Interviewer: The target is an ATP synthase F1 complex delta/epsilon subunit N-terminal domain-containing protein from Candidatus Levybacteria.

Target sequence: MKPKLNSRTISVVIKNKDGVVFEGDAKALTSINEKGIFDVLPLHENFVSVVRDFIRIHKANGTSQDIKIGEGVIKVIQNKVNVYVGFRA

Starting nanobody, numbered sequentially: QVQLVESGGGLVQAGGSLRLSCAASGRTSSIHSMGWFRQAPGKEREIVGAIMLERDFIYYADSVRGRVTISRDYAQNTVYLQMNSLKPEDTAVYYCAAVLAVDGRIYNFGSDIAYWGQGTQVTVSS

Computed backbone of the complex, before any changes:
């Protein structure tokens, strides 16, 4: 079973106080906030949330990359995803 | 509509194992994620773990990480929770839950739960 999909990707940048921790395209991003674990797919709507513990980048080639974090903020505008971490790191 | 039916709960001694099942039926092709919550007496319901069905990504809560495994049967639309090294603090009602894939792009296994099972009791004695 799949959600309705196309070949779209999200453009992800993750930064901490020292600079860029991750930059690249992905087909999805997964993290956790106060309401639970959430999944961000390619989209054109705005979304702002706290993130904590981890960010999982789901790459188009079927592989993934896990990034451990303390706490941060994710901001999604259209297909651009910016994450700012390091308030506790 | 989607129906979720849990099974496999029961009484077990500390250190033992149980396997819970959640069978999904109905319009199961619309499910984005499935997983498990638990609620102990006097406590808030908490996530145990969840699987995102398209990518087989699995999340485990820290309180159970290393002691539980979530798996699925693609043909039968069933998700399993294998629990090992059970402790008295694992005593709770365990609920299966599902989030639907709609025309959205943000799916939260918590605030976006569309269907809950009735729950199955797990009791771990000392």
């Amino acid at each position: 079973m799949k959600p309705k999909l196309n070949s779209r990707t999200i453009s992800v940048v993750i930064k901490n106080k020292d600079g860029v921790v991750f930059e690249g395209d992905a087909k999805a991003l997964t993290s956790i906030n106060e309401k639970g674990i959430f999944d961000v797919l390619p989209l054109h709507e705005n979304f702002v949330s706290v993130v904590r513990d981890f960010i999982r980048i789901h790459k188009a080639n079927g592989t993934s990359q896990d990034i451990k974090i303390g706490e941060g903020v994710i901001k999604v505008i259209q297909n651009k995803v910016n994450v700012y971490v390091g308030f506790r790191a | 509509q989607v129906q979720l039916v849990e099974s496999g709960g029961g009484l077990v001694q500390a250190g033992g194992s149980l396997r819970l099942s959640c069978a999904a039926s109905g319009r199961t092709s619309s499910i984005h994620s499935m997983g498990w919550f638990r609620q102990a007496p006097g406590k808030e319901r908490e996530i145990v773990g969840a699987i995102m069905l398209e990518r087989d990504f699995i999340y485990y809560a820290d309180s159970v990480r290393g002691r539980v495994t979530i798996s699925r049967d693609y043909a039968q639309n069933t998700v399993y929770l294998q629990m090992n090294s059970l402790k008295p603090e694992d005593t709770a009602v365990y609920y299966c839950a599902a989030v639907l894939a709609v025309d959205g792009r943000i799916y939260n296994f918590g605030s976006d739960i569309a269907y809950w099972g009735q729950g199955t009791q797990v009791t771990v004695s000392s």

Designer: Every structure and outcome here comes from computation, with nothing measured in an experiment.

Interviewer: What happens with leucine in place of both Glu54 and Phe57 in the binder's CDR2?

Designer: Glu54 has no steady contact, while Phe57 rests against target Thr30, Ile37, Phe54, Arg56 and His58. The variant ranks far worse, with no reliable pose. Losing the broad aromatic ring may be responsible.

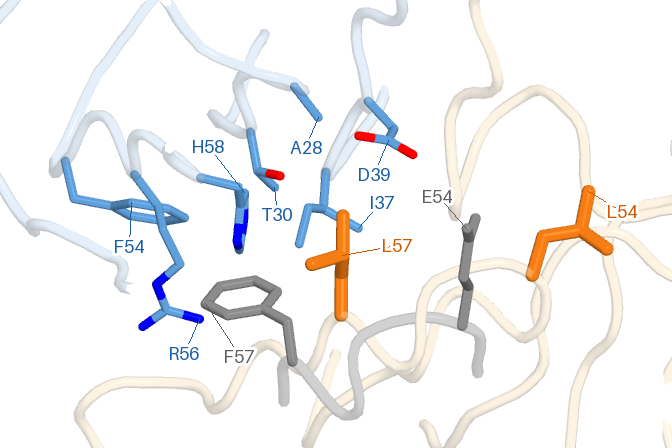
Leucines in place of Glu54 and Phe57 near target Thr30, Phe54 and Arg56, with old side chains gray, new ones orange and target residues blue. These views use one predicted model apiece and draw its polar contacts as dashes; the text counts only contacts that most of the models share.

Interviewer: And proline in place of Ser29 in CDR1, with alanine in place of Ile106 in CDR3?

Designer: Ser29 has no lasting contact; Ile106 lies against target Val40 and Phe47. This scores below the start, and its placement is uncertain. Alanine probably covers that hydrophobic patch poorly.

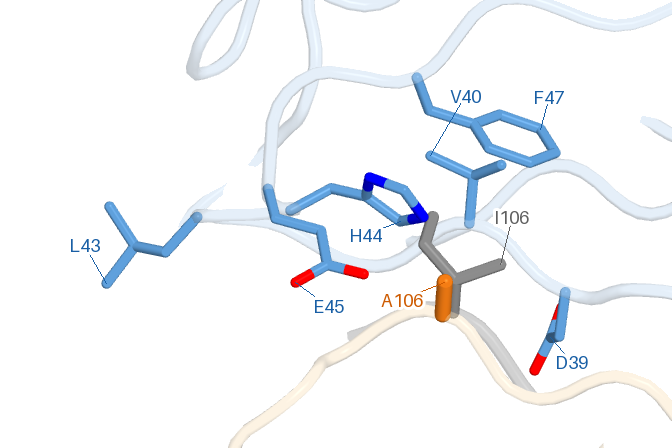
Alanine in place of Ile106, near target Val40 and Phe47.

Interviewer: Lysine in place of Tyr107 and glutamate in place of Phe109?

Designer: These CDR3 residues hydrogen-bond backbone to backbone with target Asp39 and Ile37, and touch Leu41 and Ile37, respectively. Predicted affinity falls sharply, and no dependable pose emerges. Charges may sit badly against those nonpolar side chains.

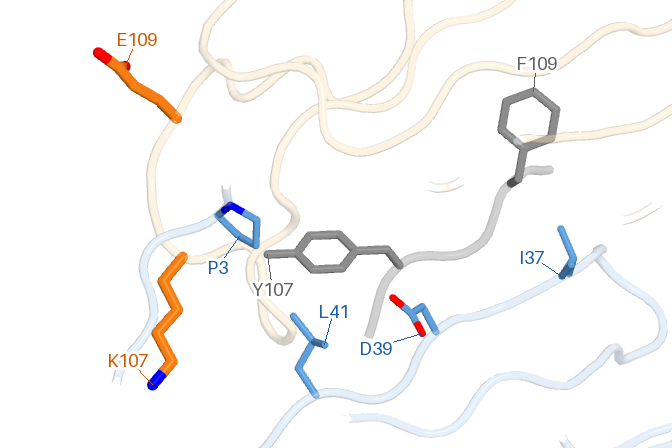
Lysine in place of Tyr107 and glutamate in place of Phe109, overlaid on the earlier pose near target Ile37, Asp39 and Leu41.

Interviewer: What about histidine in place of Arg55 and isoleucine in place of Asn108?

Designer: Arg55 forms a salt bridge with target Asp39 and hydrogen-bonds to His58. Asn108 bonds to target Asn33 and Gly36, lying along Lys35, Gly36 and Phe38. The variant ranks far better and becomes the running best. His55 hydrogen-bonds to target Thr30, Asp39 and His58, Ile108 keeps the packing, and binder Ser111 gains a backbone bond to target Lys35. A compact polar ring and a greasier side chain may both help.

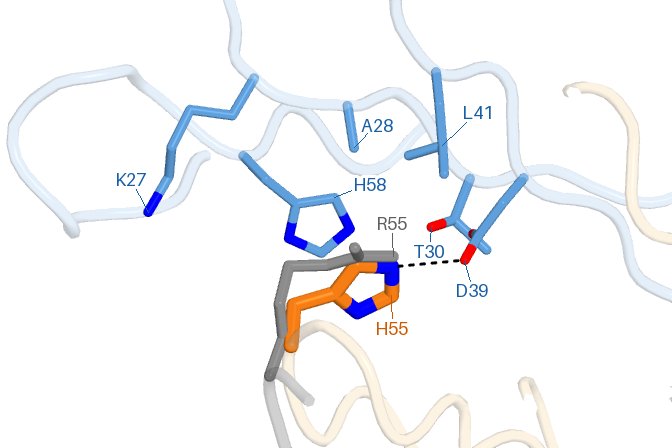
Histidine in place of Arg55, near target Thr30, Asp39 and His58.

Interviewer: Lysine in place of Arg105 and proline in place of Tyr107?

Designer: Their backbones pair with target Leu41 and Asp39, respectively; Arg105 also touches Leu43 and His44, and Tyr107 touches Leu41. This scores above the running best and replaces it. Lys105 makes a backbone hydrogen bond to target His44, while Pro107 keeps the Asp39 bond and nestles against that residue. Proline may stiffen the loop in a useful shape.

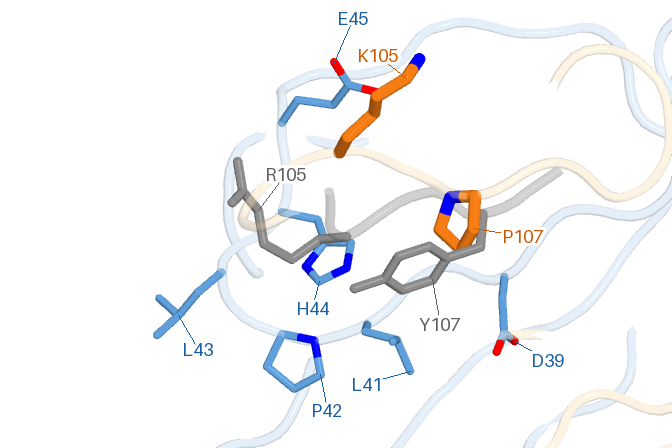
Lysine in place of Arg105 and proline in place of Tyr107, near target Asp39, Leu41 and His44.

Interviewer: Methionine in place of Ile108 and tyrosine in place of Phe109?

Designer: Ile108 covers target Lys35, Gly36 and Phe38, and Phe109 pairs with the Ile37 backbone. This is expected to be a much weaker binder. Met108 shifts toward target Phe47, Tyr109 touches Ile37 without the backbone bond, and binder Ser111 loses target Lys35. The loop seems to peel away from the strand.

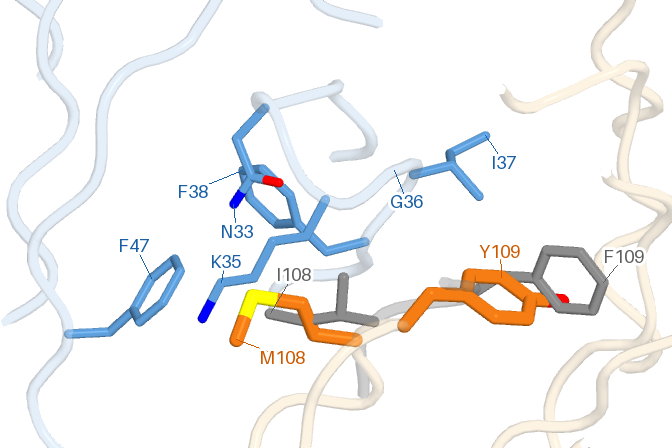
Methionine in place of Ile108 and tyrosine in place of Phe109, near target Lys35, Ile37 and Phe38.

Interviewer: Lysine in place of His55 and threonine in place of Ile106?

Designer: His55 contacts target Asp39 and His58; Ile106 spans Phe38, Val40, His44, Glu45 and Phe47. The variant ranks far worse and has no convincing pose. Either the lost ring or the reduced hydrophobic surface could matter.

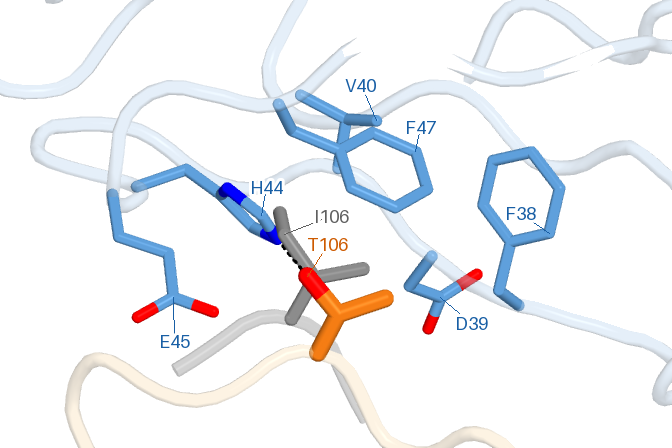
Threonine in place of Ile106, near target Phe38, Val40 and Phe47.

Interviewer: And threonine in place of His55, with serine in place of Ile106?

Designer: From those same contacts, predicted affinity falls. Thr55 only grazes the target. Ser106 hydrogen-bonds to target Asp39 and His44 but leaves Val40, and binder Pro107 loses target Asp39. The new polar bonds apparently don't make up the losses.

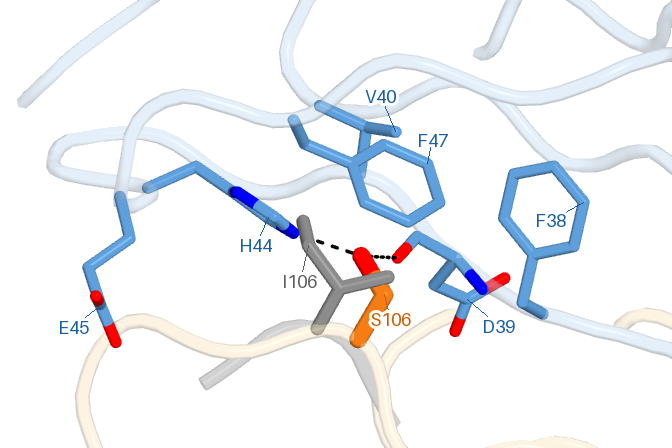
Serine in place of Ile106, near target Asp39, Val40 and His44.

Interviewer: Asparagine in place of Tyr59 and valine in place of Ile108?

Designer: Tyr59, in CDR2, covers target Ile32, Ile37 and Phe54, while Ile108 lies along Lys35, Gly36 and Phe38. This scores far below the running best, without a trustworthy pose. Both substitutions shrink side chains, probably leaving nonpolar surface uncovered.

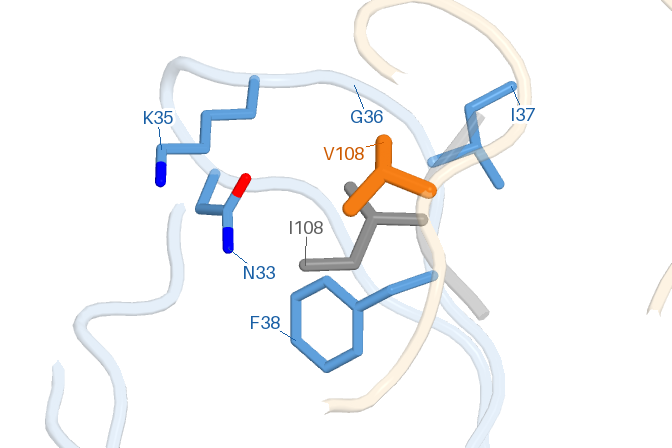
Valine in place of Ile108, near target Lys35, Gly36 and Phe38.

Interviewer: Leucine in place of Glu54 and proline in place of Asp103?

Designer: Neither old residue touches the target steadily. The variant ranks better and is the new running best. Leu54 just brushes target Leu41, Pro103 makes no steady contact, and binder Lys105 loses its bond to target His44, so contacts don't explain the gain. It does suggest that Leu57 was the trouble in the first variant.

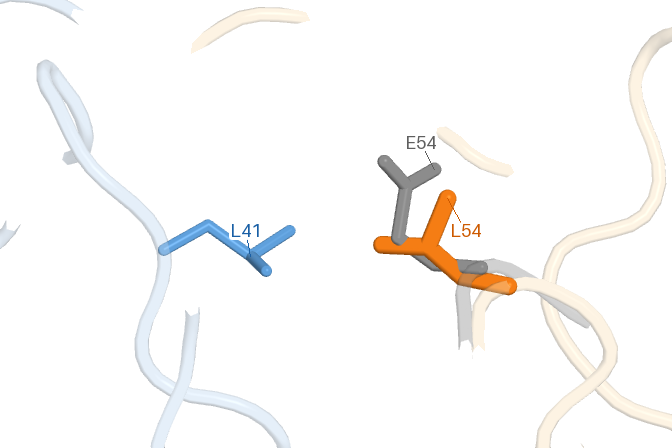
Leucine in place of Glu54, near target Leu41.

Interviewer: What about arginine in place of both His55 and Lys105?

Designer: His55 bonds to target Thr30, Asp39 and His58; Lys105 skims His44 and Glu45. Predicted affinity falls steeply. Yet Arg55 forms a salt bridge with target Asp39, and Arg105 with Glu45. The contacts don't explain the drop, though confining long, flexible side chains can be costly.

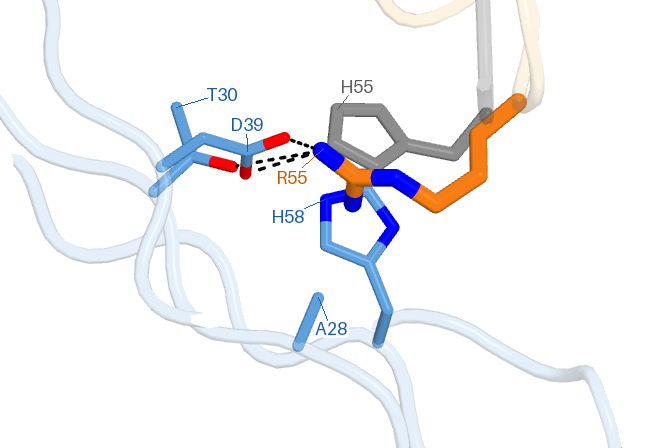
Arginine in place of His55, near target Thr30, Asp39 and His58.

Interviewer: Tyrosine in place of Ile106 and aspartate in place of Ser111?

Designer: Ile106 sits against target Phe38, Asp39, Val40, Glu45 and Phe47, and Ser111 pairs with the Lys35 backbone. The variant ranks far worse. Asp111 keeps those Lys35 contacts, while Tyr106 trades target Phe38 and Asp39 for His44. The ring may fit poorly, though the added charge could also contribute.

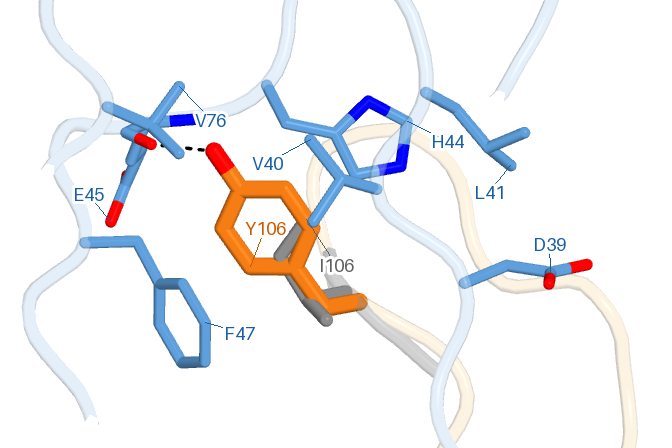
Tyrosine in place of Ile106, near target Val40, His44 and Phe47.

Interviewer: Threonine in place of His55 and phenylalanine in place of Pro107?

Designer: Both old residues bond to and lean on target Asp39, and His55 also bonds to Thr30 and His58. This is expected to be a weaker binder. Thr55 retains only contact with target His58, Phe107 hardly reaches the strand, and binder His32 also lets go of target Asp39. Dismantling the bonds around that aspartate is the likely cost.

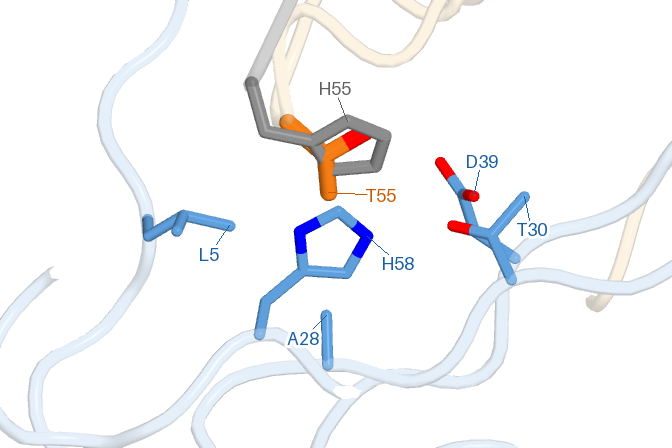
Threonine in place of His55, near target Thr30, Asp39 and His58.

Interviewer: Serine in place of Gly104 and methionine in place of Phe109?

Designer: Their backbones pair with target Glu45 and Ile37, respectively. The variant scores far below the running best. Neither new residue holds a steady contact. Side chains can govern backbone pairing, and glycine may allow a bend that serine resists.

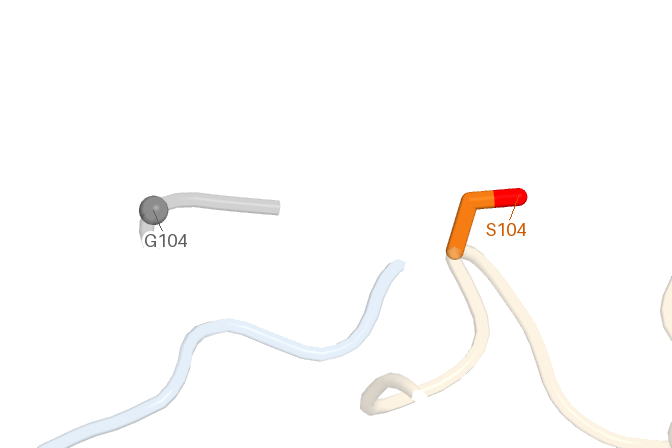
Serine in place of Gly104, with the old binder laid onto the new pose and no target residue close enough to draw.

Interviewer: Lysine in place of Met52 and asparagine in place of Ile106?

Designer: Met52, in CDR2, touches target Ile37, and Ile106 covers the patch around Val40 and Phe47. Predicted affinity falls a long way, and the pose is unresolved. Both substitutions put polar groups against hydrophobic surface, a plausible cause.

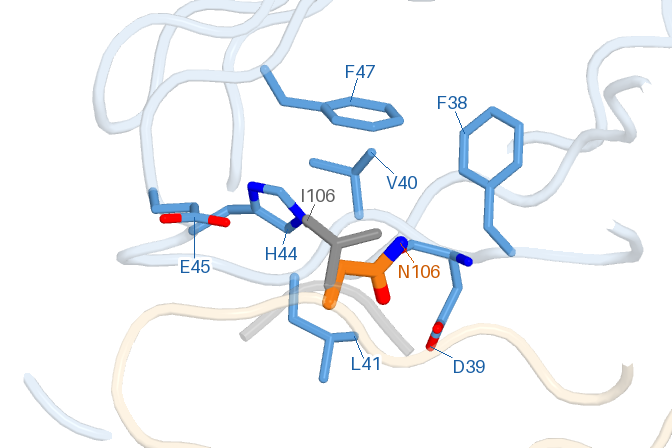
Asparagine in place of Ile106, near target Phe38, Val40 and Phe47.

Interviewer: Glutamine in place of Phe57 and alanine in place of Ile106?

Designer: Phe57 rests on target Thr30, Phe54 and Arg56, and Ile106 on that same patch. This ranks far worse. Gln57 moves to target His58 and Ser64, while Ala106 touches Phe38 and His44 but misses Val40 and Phe47. Both sites probably need more nonpolar bulk.

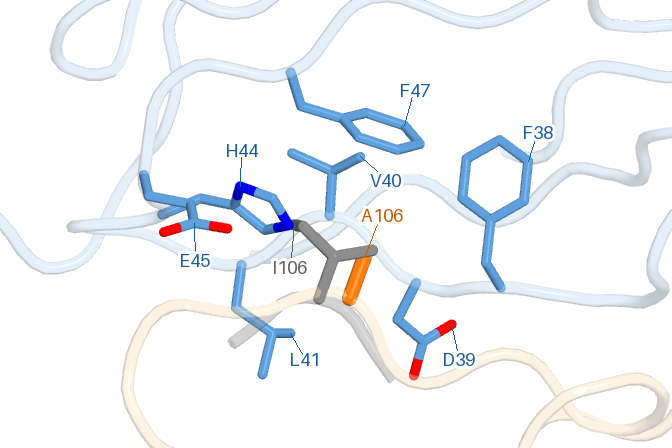
Alanine in place of Ile106, near target Phe38, Val40 and Phe47.

Interviewer: Glutamine in place of His55 and leucine in place of Tyr59?

Designer: His55 bonds to target Thr30, Asp39 and His58; Tyr59 covers Ile32, Ile37 and Phe54. The variant is expected to be a far weaker binder. Gln55 merely touches target His58, and Leu59 misses Ile32. Lost hydrogen bonds and thinner packing may share the blame.

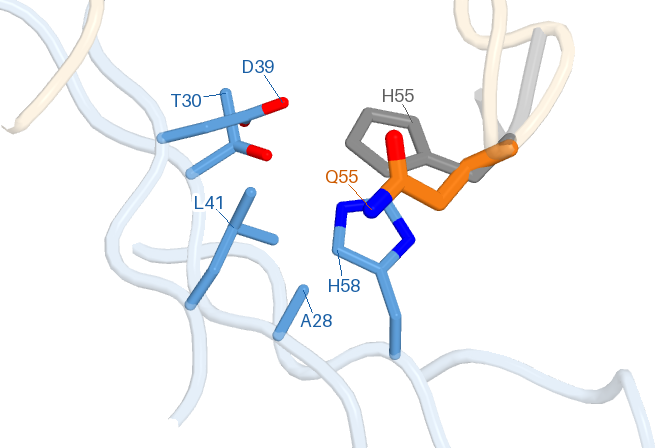
Glutamine in place of His55, near target Thr30, Asp39 and His58.

Interviewer: Which design is best overall?

Designer: The one carrying Leu54, His55, Pro103, Lys105, Pro107 and Ile108. It ranks far better than the start, with a confidently predicted interface.

Final sequence: QVQLVESGGGLVQAGGSLRLSCAASGRTSSIHSMGWFRQAPGKEREIVGAIMLLHDFIYYADSVRGRVTISRDYAQNTVYLQMNSLKPEDTAVYYCAAVLAVPGKIPIFGSDIAYWGQGTQVTVSS

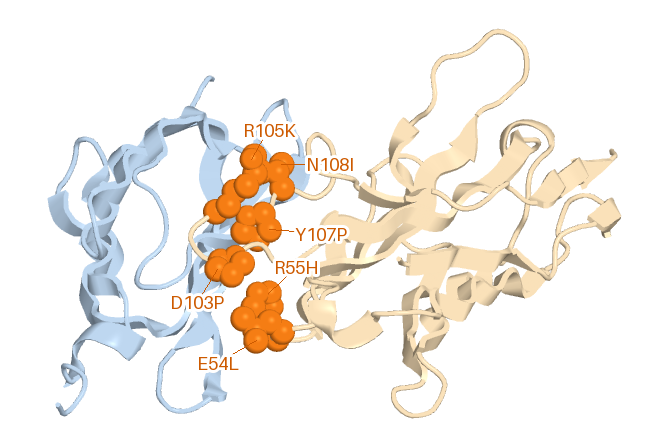
The final complex, target pale blue and binder pale orange, with side chains that differ from the start as orange spheres.

Interviewer: What does this target want from a binder?

Designer: Substitutions came in pairs, so individual preferences are inferred. The predictions favor a CDR3 whose backbone pairs with target Glu45, Asp39, Ile37 and Lys35, through binder Gly104, Pro107, Phe109 and Ser111. They favor branched hydrophobic side chains alongside: Ile106 over target Val40 and Phe47, and Ile108 against Lys35 and Phe38.

They also favor binder His32 and His55 hydrogen-bonding to target Asp39, with Met52 and the aromatic Phe57 and Tyr59 covering the surface around target Ile37 and Phe54. They disfavor shrinking these hydrophobic side chains or making them polar, replacing His55, and disturbing the backbone pairing, even when a variant gains salt bridges or hydrogen bonds elsewhere.